# Shaping a minibinder for an Enterococcus nuclease

The target is a putative HNHc nuclease from Enterococcus, possibly a single domain of it. Its site is mostly helical, with aromatic side chains, several acidic residues and short stretches of loop.

Target sequence: RFIDPRRFTVQQRNFIYALIGDIFIDTGMPTDFWKEFFYFRFEGVTGRKISLKDESSTTVSDANILANIILDFIFEHDIPFKNGYEILPQNEQYFFYKCLTNRVCCSCGKKNADIHHVDSVGMGNNRKKINNSGRRFMALCRECHTKIHVEGFTTFTTKRKLTAVVLKDSDLKRLGLNIIE

The binder is a 70-residue protein with three helices.

Starting sequence: SVKEKMYEFGQEMVDELRERATSPRQRERVERLERALEAFRDSDDDEEDAEYGVRFEKFLRRAMRVQRQR

Here is the predicted structure of the unmutated complex.
């Protein structure tokens, strides 16, 4: 069977450790405790061994699964993001999706964030490229929404390493977003 | 005490994982988890730990709310 030939990256390892660190900061429970807990969960879900040591054979895909398990815990238990924002991997999608589905500001972690259609924030004249099923969204609190309007989408998101997520129609409906034809 | 509540929460997690362990490696991870929890319980408790106590109480209230919804 061919799965993923790519070995996990230093960026993925740093992100995972930053997430575990954020759980430690919020709970006071030791990082070694959380590491063993999440590795156990990974093994239960996948049936595979996982290690983030330099010599391990852990793949990009398996490191993503582990990160998503930890992110699910973070959102389920309302753990504040602190170090995780500083080490977001390139092309991270799951964190931003969880922000949308939980209405958590992806920039600062405030609750009850609004869901913003990207084209409503100074992106210039790209509106004609939008189709009704390919729209991109971000969860932003009122303060961060003001900042993105002042700074512009590209400046705001590049400076903070944020991305917008394409949502499926089912997700738009569940989130109560109005799709106007 | 807050530390006792933290230990009780951790022990519930250990018990859940012990129930689900299916291999010698997973059982070893449960034992490591329990030892880490016991070391935490037995550590000296001072004013520096009070800040974590406040944070953990907030976390525990959130965790109990999640359990009720399930």

None of these binders has been made or tested; all structures and binding effects are computed. Each candidate mutates the working design, the best so far, and is compared with it. Mutations carry forward only when a candidate improves on that design.

## Around target F40 and its acidic neighbours

Problem: Should I expect R29D to leave binding intact, or change it?

Solution: Expect a large change for the worse. Binder R29, on helix 2, forms salt bridges with target E36 and E43 and rests against target Y39 and F40. With aspartate, no reliable bound arrangement emerges. A short, negative side chain probably gives up that packing while repelling both glutamates.

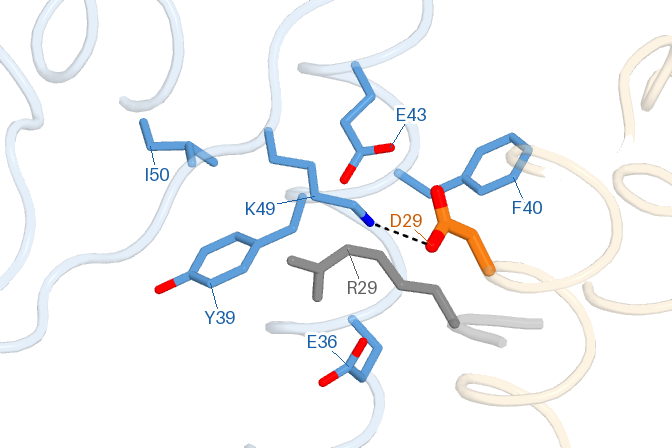
R29D is shown with target E36, Y39, F40 and E43, with the old side chain gray, the new one orange and target residues blue. Only one of the repeated predictions is pictured each time, with dashes for its possible hydrogen bonds; the description keeps to bonds found in a majority of the models.

Problem: Rate A50P: helps, hurts, or neutral?

Solution: Neutral, by prediction. Binder position 50, over on helix 3, makes no lasting target contact with either side chain. Elsewhere, binder F56 loses touch with target T27, and binder R25 no longer sits near the like charge of target K49. Proline often disrupts helices but seems tolerated here. It is not carried forward.

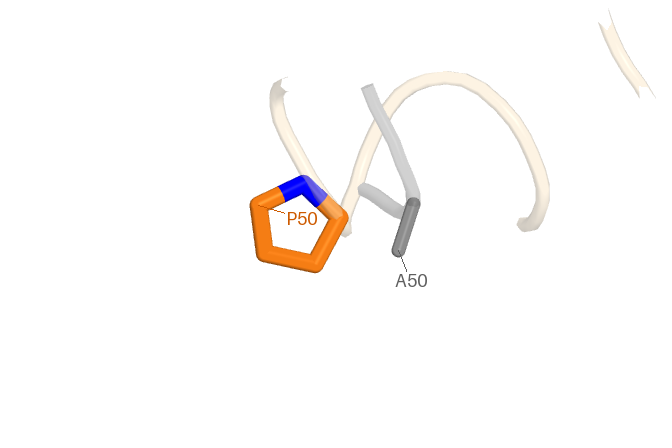
A50P is shown, with no target residue near enough to draw.

Problem: What happens to binding when the binder carries Q26Y?

Solution: Predicted binding deteriorates sharply. Binder Q26, on helix 2, lies against target F40, and the tyrosine version cannot be placed on the target with confidence. Pairing two aromatic rings may look attractive, but a rigid ring may not fit where flexible glutamine does.

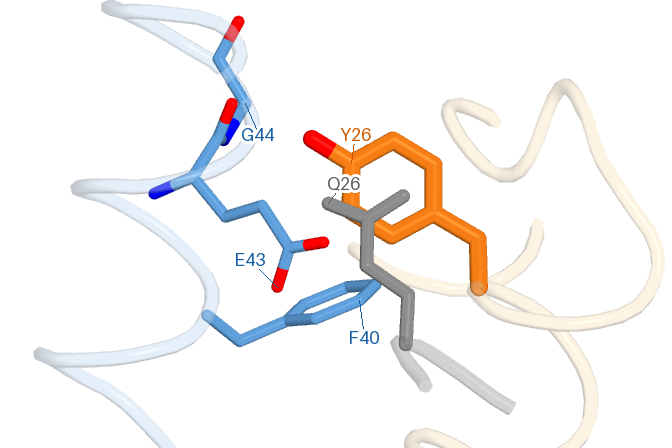
Q26Y is shown with target F40, E43 and G44.

Problem: How does Q26I compare with the working design?

Solution: It is predicted to underperform by a wide margin. The glutamine's contact with target F40 is again at stake, and the modelled complex is again uncertain. Isoleucine is hydrophobic, but it branches next to the backbone, so its shape may be the difficulty.

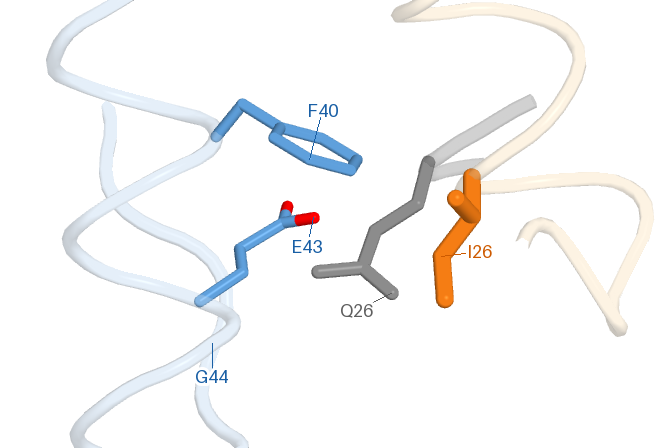
Q26I is shown beside target F40, E43 and G44.

Problem: Should Q26L+R32E+F40Y be avoided?

Solution: Yes, predicted binding drops steeply. In the working design, binder Q26 touches target F40, binder R32 forms a salt bridge with target E36, and the binder's own F40 meets target P30. The candidate has no dependable placement. Repulsion from target E36 or an awkward new hydroxyl could contribute, but the three mutations cannot be separated here.

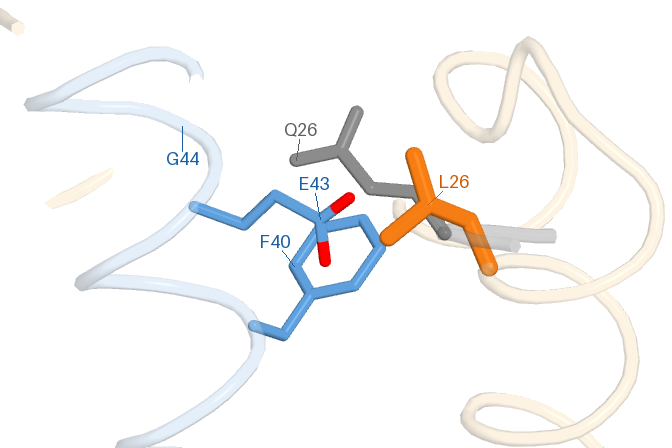
Q26L is shown with target F40, E43 and G44.

## The aromatic surface and adjoining loop

Problem: Does R55L strengthen binding to the target?

Solution: No, binding is predicted to weaken. Binder R55, on helix 3, hydrogen-bonds to the backbone of target I25 and leans on target D26. The leucine version's position on the target is unclear. Its side chain cannot donate a hydrogen bond, which plausibly explains the loss.

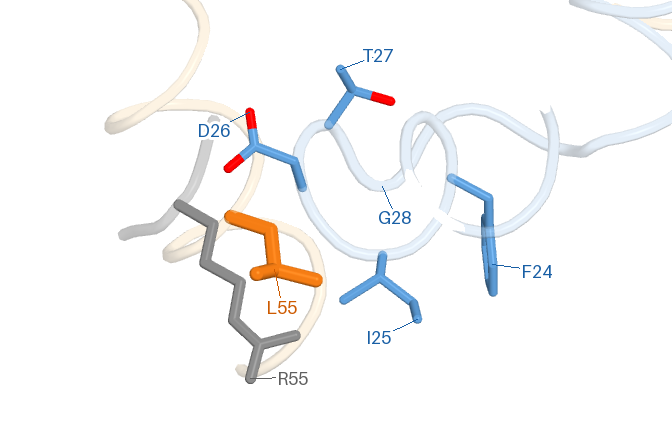
R55L is shown with target F24, I25, D26, T27 and G28.

Problem: Should I expect M6A+E16P+L17T to leave binding intact, or change it?

Solution: Expect it to become much worse. On helix 1, binder M6 covers target G28 and M29, binder L17 meets target F37 and F40, and binder E16 has no stable contact. No convincing complex results. Shrinking two hydrophobic side chains probably removes packing, and proline may distort the helix, though each mutation's share is unknown.

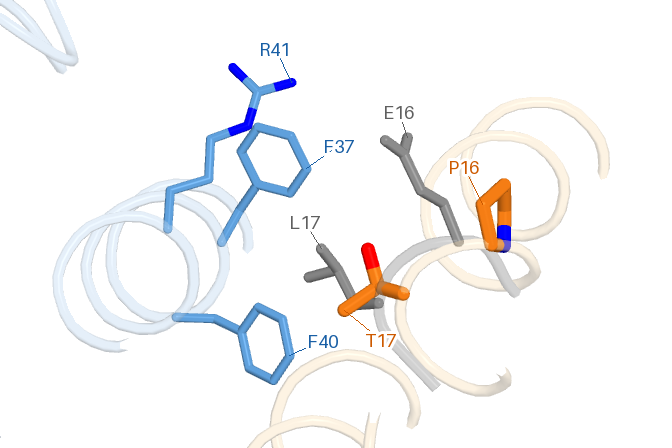
L17T and E16P are shown with target F37, F40 and R41.

Problem: Rate F59S: helps, hurts, or neutral?

Solution: It hurts predicted binding badly. Binder F59, on helix 3, nestles against target T27, F73 and H77. With serine, the binder finds no clear seat. A small polar side chain presumably cannot fill the space that the ring spans between these residues.

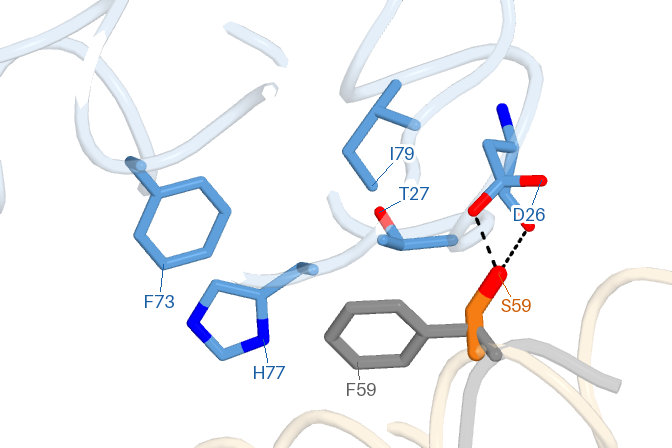
F59S is shown with target T27, F73, H77 and I79.

Problem: What happens to binding with F40D+Y52F+F59Y?

Solution: Binding is expected to deteriorate. Binder F40 touches target P30, binder Y52 touches target F24 and G28, and binder F59 sits against target T27, F73 and H77. The new contacts cannot be assigned reliably. Placing a charge against proline or burying a hydroxyl could be costly, but neither is tested alone. The starting sequence remains the working design.

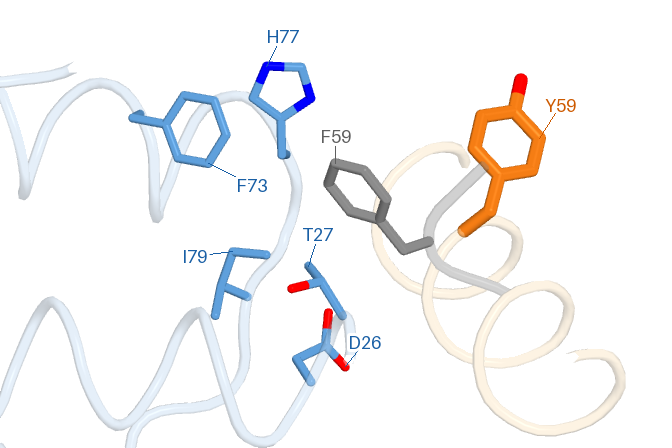
F59Y is laid onto the earlier design's pose, with target T27, F73, H77 and I79.

## The patches at target H77 and F40

Problem: How does A63M compare with the working design?

Solution: It is predicted to outperform it greatly. Binder A63, on helix 3, only grazes target H77, whereas methionine settles against it. The longer, flexible side chain probably fills a gap beside the histidine ring. Binder F9 also gains a contact with target W34, so the benefit may extend to helix 1. A63M joins the working design.

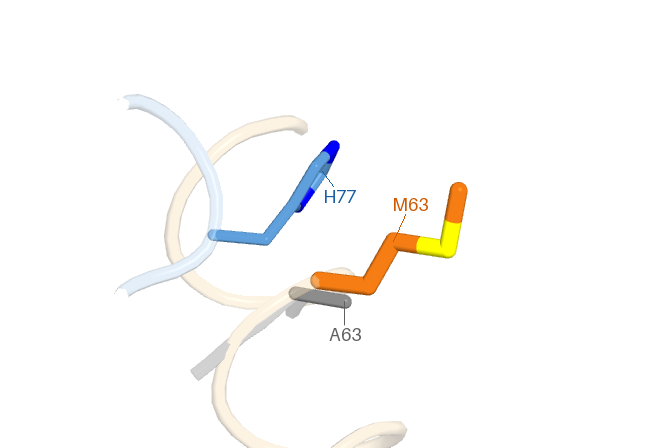
A63M is shown with target H77.

Problem: Should R25S+Q26L+R32E be avoided?

Solution: Not necessarily; the prediction is neutral. Binder R25 lies against target E43 and K49, while serine hydrogen-bonds to that glutamate. Binder L26 keeps the contact with target F40 and adds target E43, against which binder R29 stops packing. Binder E32 still touches target E36, now with like charges close together. Gains and costs may cancel, and the set is not kept.

Q26L+R32E is therefore tolerable in some settings. The earlier candidate containing this pair also has F40Y and lacks R25S and A63M, any of which could explain the difference.

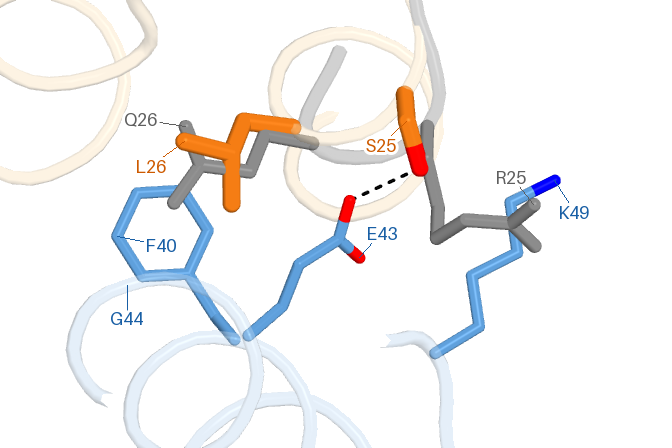
Q26L and R25S are shown with target F40, E43, G44 and K49.

Problem: Does V30W strengthen binding to the target?

Solution: No, modelled binding gets far weaker. Binder V30, on helix 2, already touches target F40, and tryptophan leaves the complex without a trustworthy arrangement. Several binder side chains surround that phenylalanine, so there is probably no room for a large double ring.

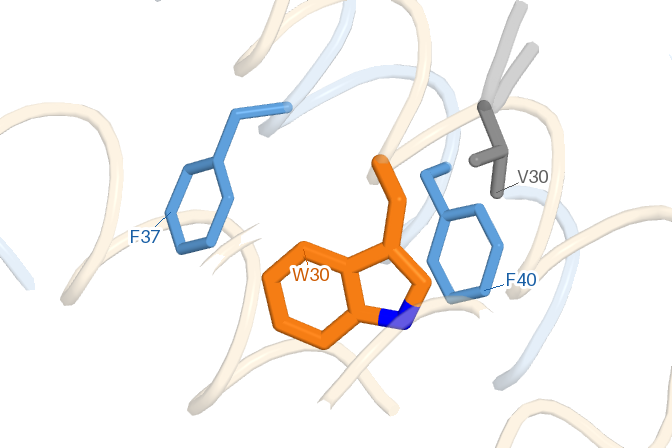
V30W is laid onto the earlier design's pose, with target F37 and F40.

Problem: Should I expect L37F+F56Y+F59Y to leave binding intact, or change it?

Solution: Expect a severe decline. In the working design, binder L37 meets target F33, binder F56 meets target M29, and binder F59 contacts target T27, W34, F73 and H77. The candidate cannot be positioned with any certainty. Added bulk and hydroxyls may disturb this largely nonpolar surface. F59Y now appears in two unfavorable sets, which is suggestive but does not isolate it.

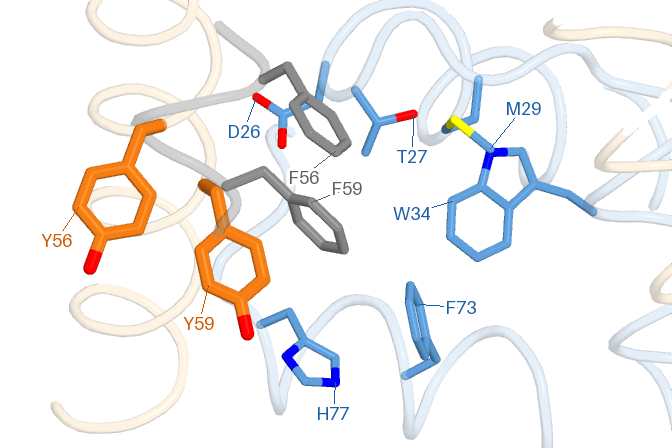
F59Y and F56Y are laid onto the earlier design's pose, with target T27, M29, W34, F73 and H77.

Problem: Rate M63K: helps, hurts, or neutral?

Solution: It is predicted to hurt a great deal. Binder M63 rests on target H77, and lysine yields no reliable complex. Both side chains are long and flexible, so reach alone seems insufficient. This spot probably prefers a nonpolar tip to a charge that needs water around it.

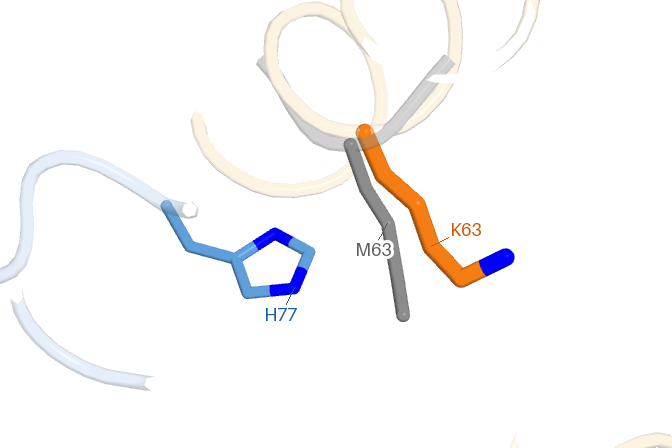
M63K is shown beside target H77.

Problem: What happens to binding with Y52D+F56K+M63H?

Solution: Predicted binding deteriorates. Binder Y52, F56 and M63 touch target G28, M29 and H77 respectively, and none of their replacements holds a steady contact. The binder shifts: its M6 trades target M29 for T27, its F9 gains target T27 and F73, and its A21 and R25 lose target F40 and E43 respectively. Making this face of helix 3 polar probably loosens it more than the new helix 1 contacts can offset.

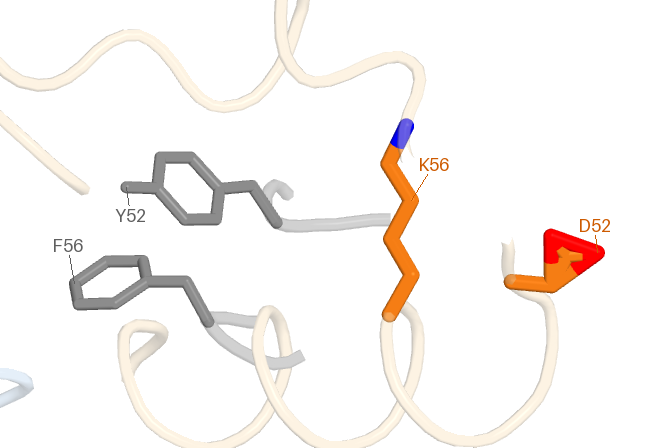
F56K and Y52D are shown with the old binder laid onto the new pose and no target residue near enough to draw.

## Along binder helix 2

Problem: How does A36I compare with the working design?

Solution: It is predicted to outperform it. Binder A36 touches target D32 and F33; isoleucine keeps both and reaches target P30. Binder R32 also regains its salt bridge with target E36. In exchange, binder R29 loses a hydrogen bond to the backbone of target I50, binder L33 leaves target F37, and binder F56 leaves target M29. Fuller hydrophobic packing at the mutated position plausibly helps outweigh these losses. The working design now carries A36I+A63M.

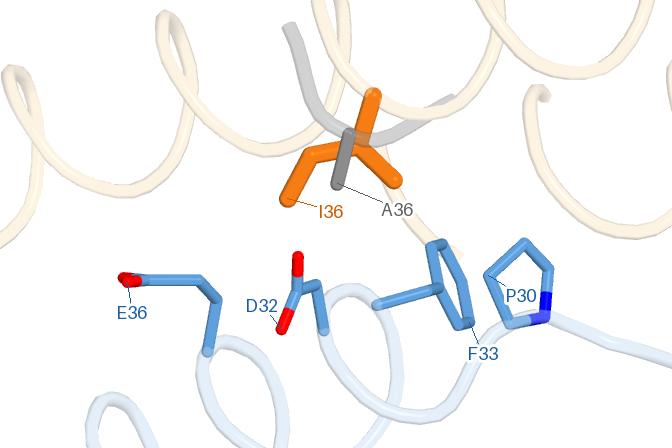
A36I is shown with target P30, D32, F33 and E36.

Problem: Should L33K+L37A+M63I be avoided?

Solution: Yes, computed binding falls sharply. Binder L33 lies against target F33 and E36, binder L37 against target F33, and binder M63 against target H77. The candidate's bound position is unresolved. Lysine might pair with the glutamate, but it also brings charge to an aromatic surface, while alanine and isoleucine shorten the other two side chains. Any of these could contribute.

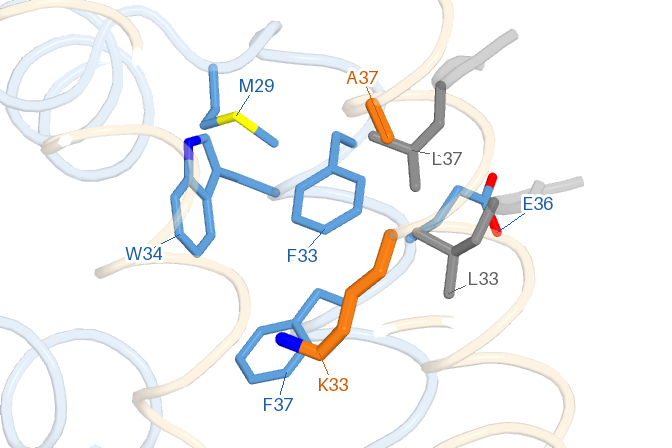
L33K and L37A are laid onto the earlier design's pose, with target F33, W34, E36 and F37.

Problem: Does R25G+E34Q+Y52L strengthen binding to the target?

Solution: Yes, it strengthens predicted binding. Binder R25 presses against target E43 and K49, which glycine scarcely reaches. Binder position 34 has no lasting contact before or after, and binder L52 keeps the tyrosine's contact with target G28.

Nearby, binder S23 gains a hydrogen bond to target E43, and binder Q26 packs against the same glutamate. Binder R29 gives up its packing and salt bridge there and recovers its hydrogen bond to the backbone of target I50. Binder L37 loses contact with target F33. Removing a positive side chain beside target K49 may allow this rearrangement, but no single mutation can be credited. All three are kept.

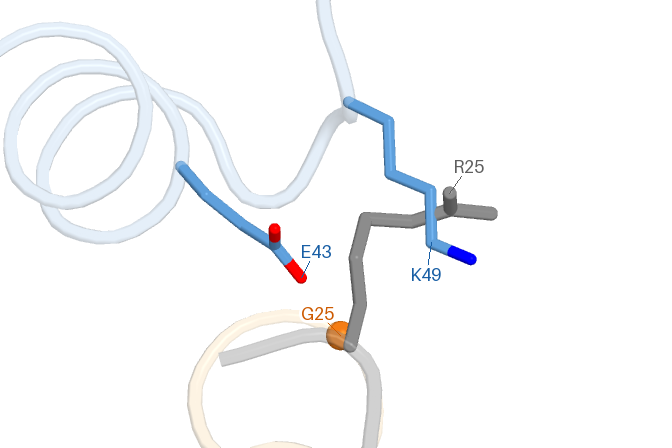
R25G is shown with target E43 and K49.

## The whole interface

The best design overall carries R25G+E34Q+A36I+Y52L+A63M. It is predicted to bind far better than the starting design, and its interface is modelled with confidence.

Final sequence: SVKEKMYEFGQEMVDELRERATSPGQRERVERLQRILEAFRDSDDDEEDAELGVRFEKFLRRMMRVQRQR

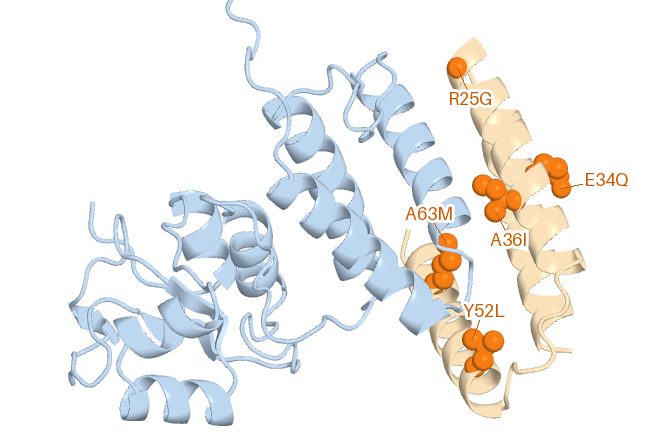
The whole final complex is shown with the target pale blue, the binder pale orange and side chains that differ from the start as orange spheres.

## What this target wants from a binder

The predictions favor a closely fitted hydrophobic centre. Binder M6, F9, M13, L17, V30 and L33 cover the surface formed by target M29, F33, W34, F37 and F40. On helix 3, they favor phenylalanine at binder position 59, against target T27 and F73, and methionine at 63, against target H77. Isoleucine at binder position 36 suits the surface at target D32 and F33. Both single mutations that help replace an interface alanine with a larger nonpolar side chain.

Around that centre, the favored designs offer arginines to the target's acids and backbone. Binder R29 engages target E36 and I50, and binder R55 engages target I25; single mutations support both. Binder R62, R65 and R70 pair with target D26, D78 and E76 respectively, although no candidate tests them. Binder positions 25 and 32 can do without arginine in certain combinations, and position 52 can take leucine.

The predictions argue against an acid at binder position 29, leucine at 55, serine at 59, lysine at 63, and making the packing face of helix 3 polar. Near target F40, they disfavor tyrosine or isoleucine at binder position 26 and tryptophan at 30. Extra bulk seems to pay only where there is space to fill.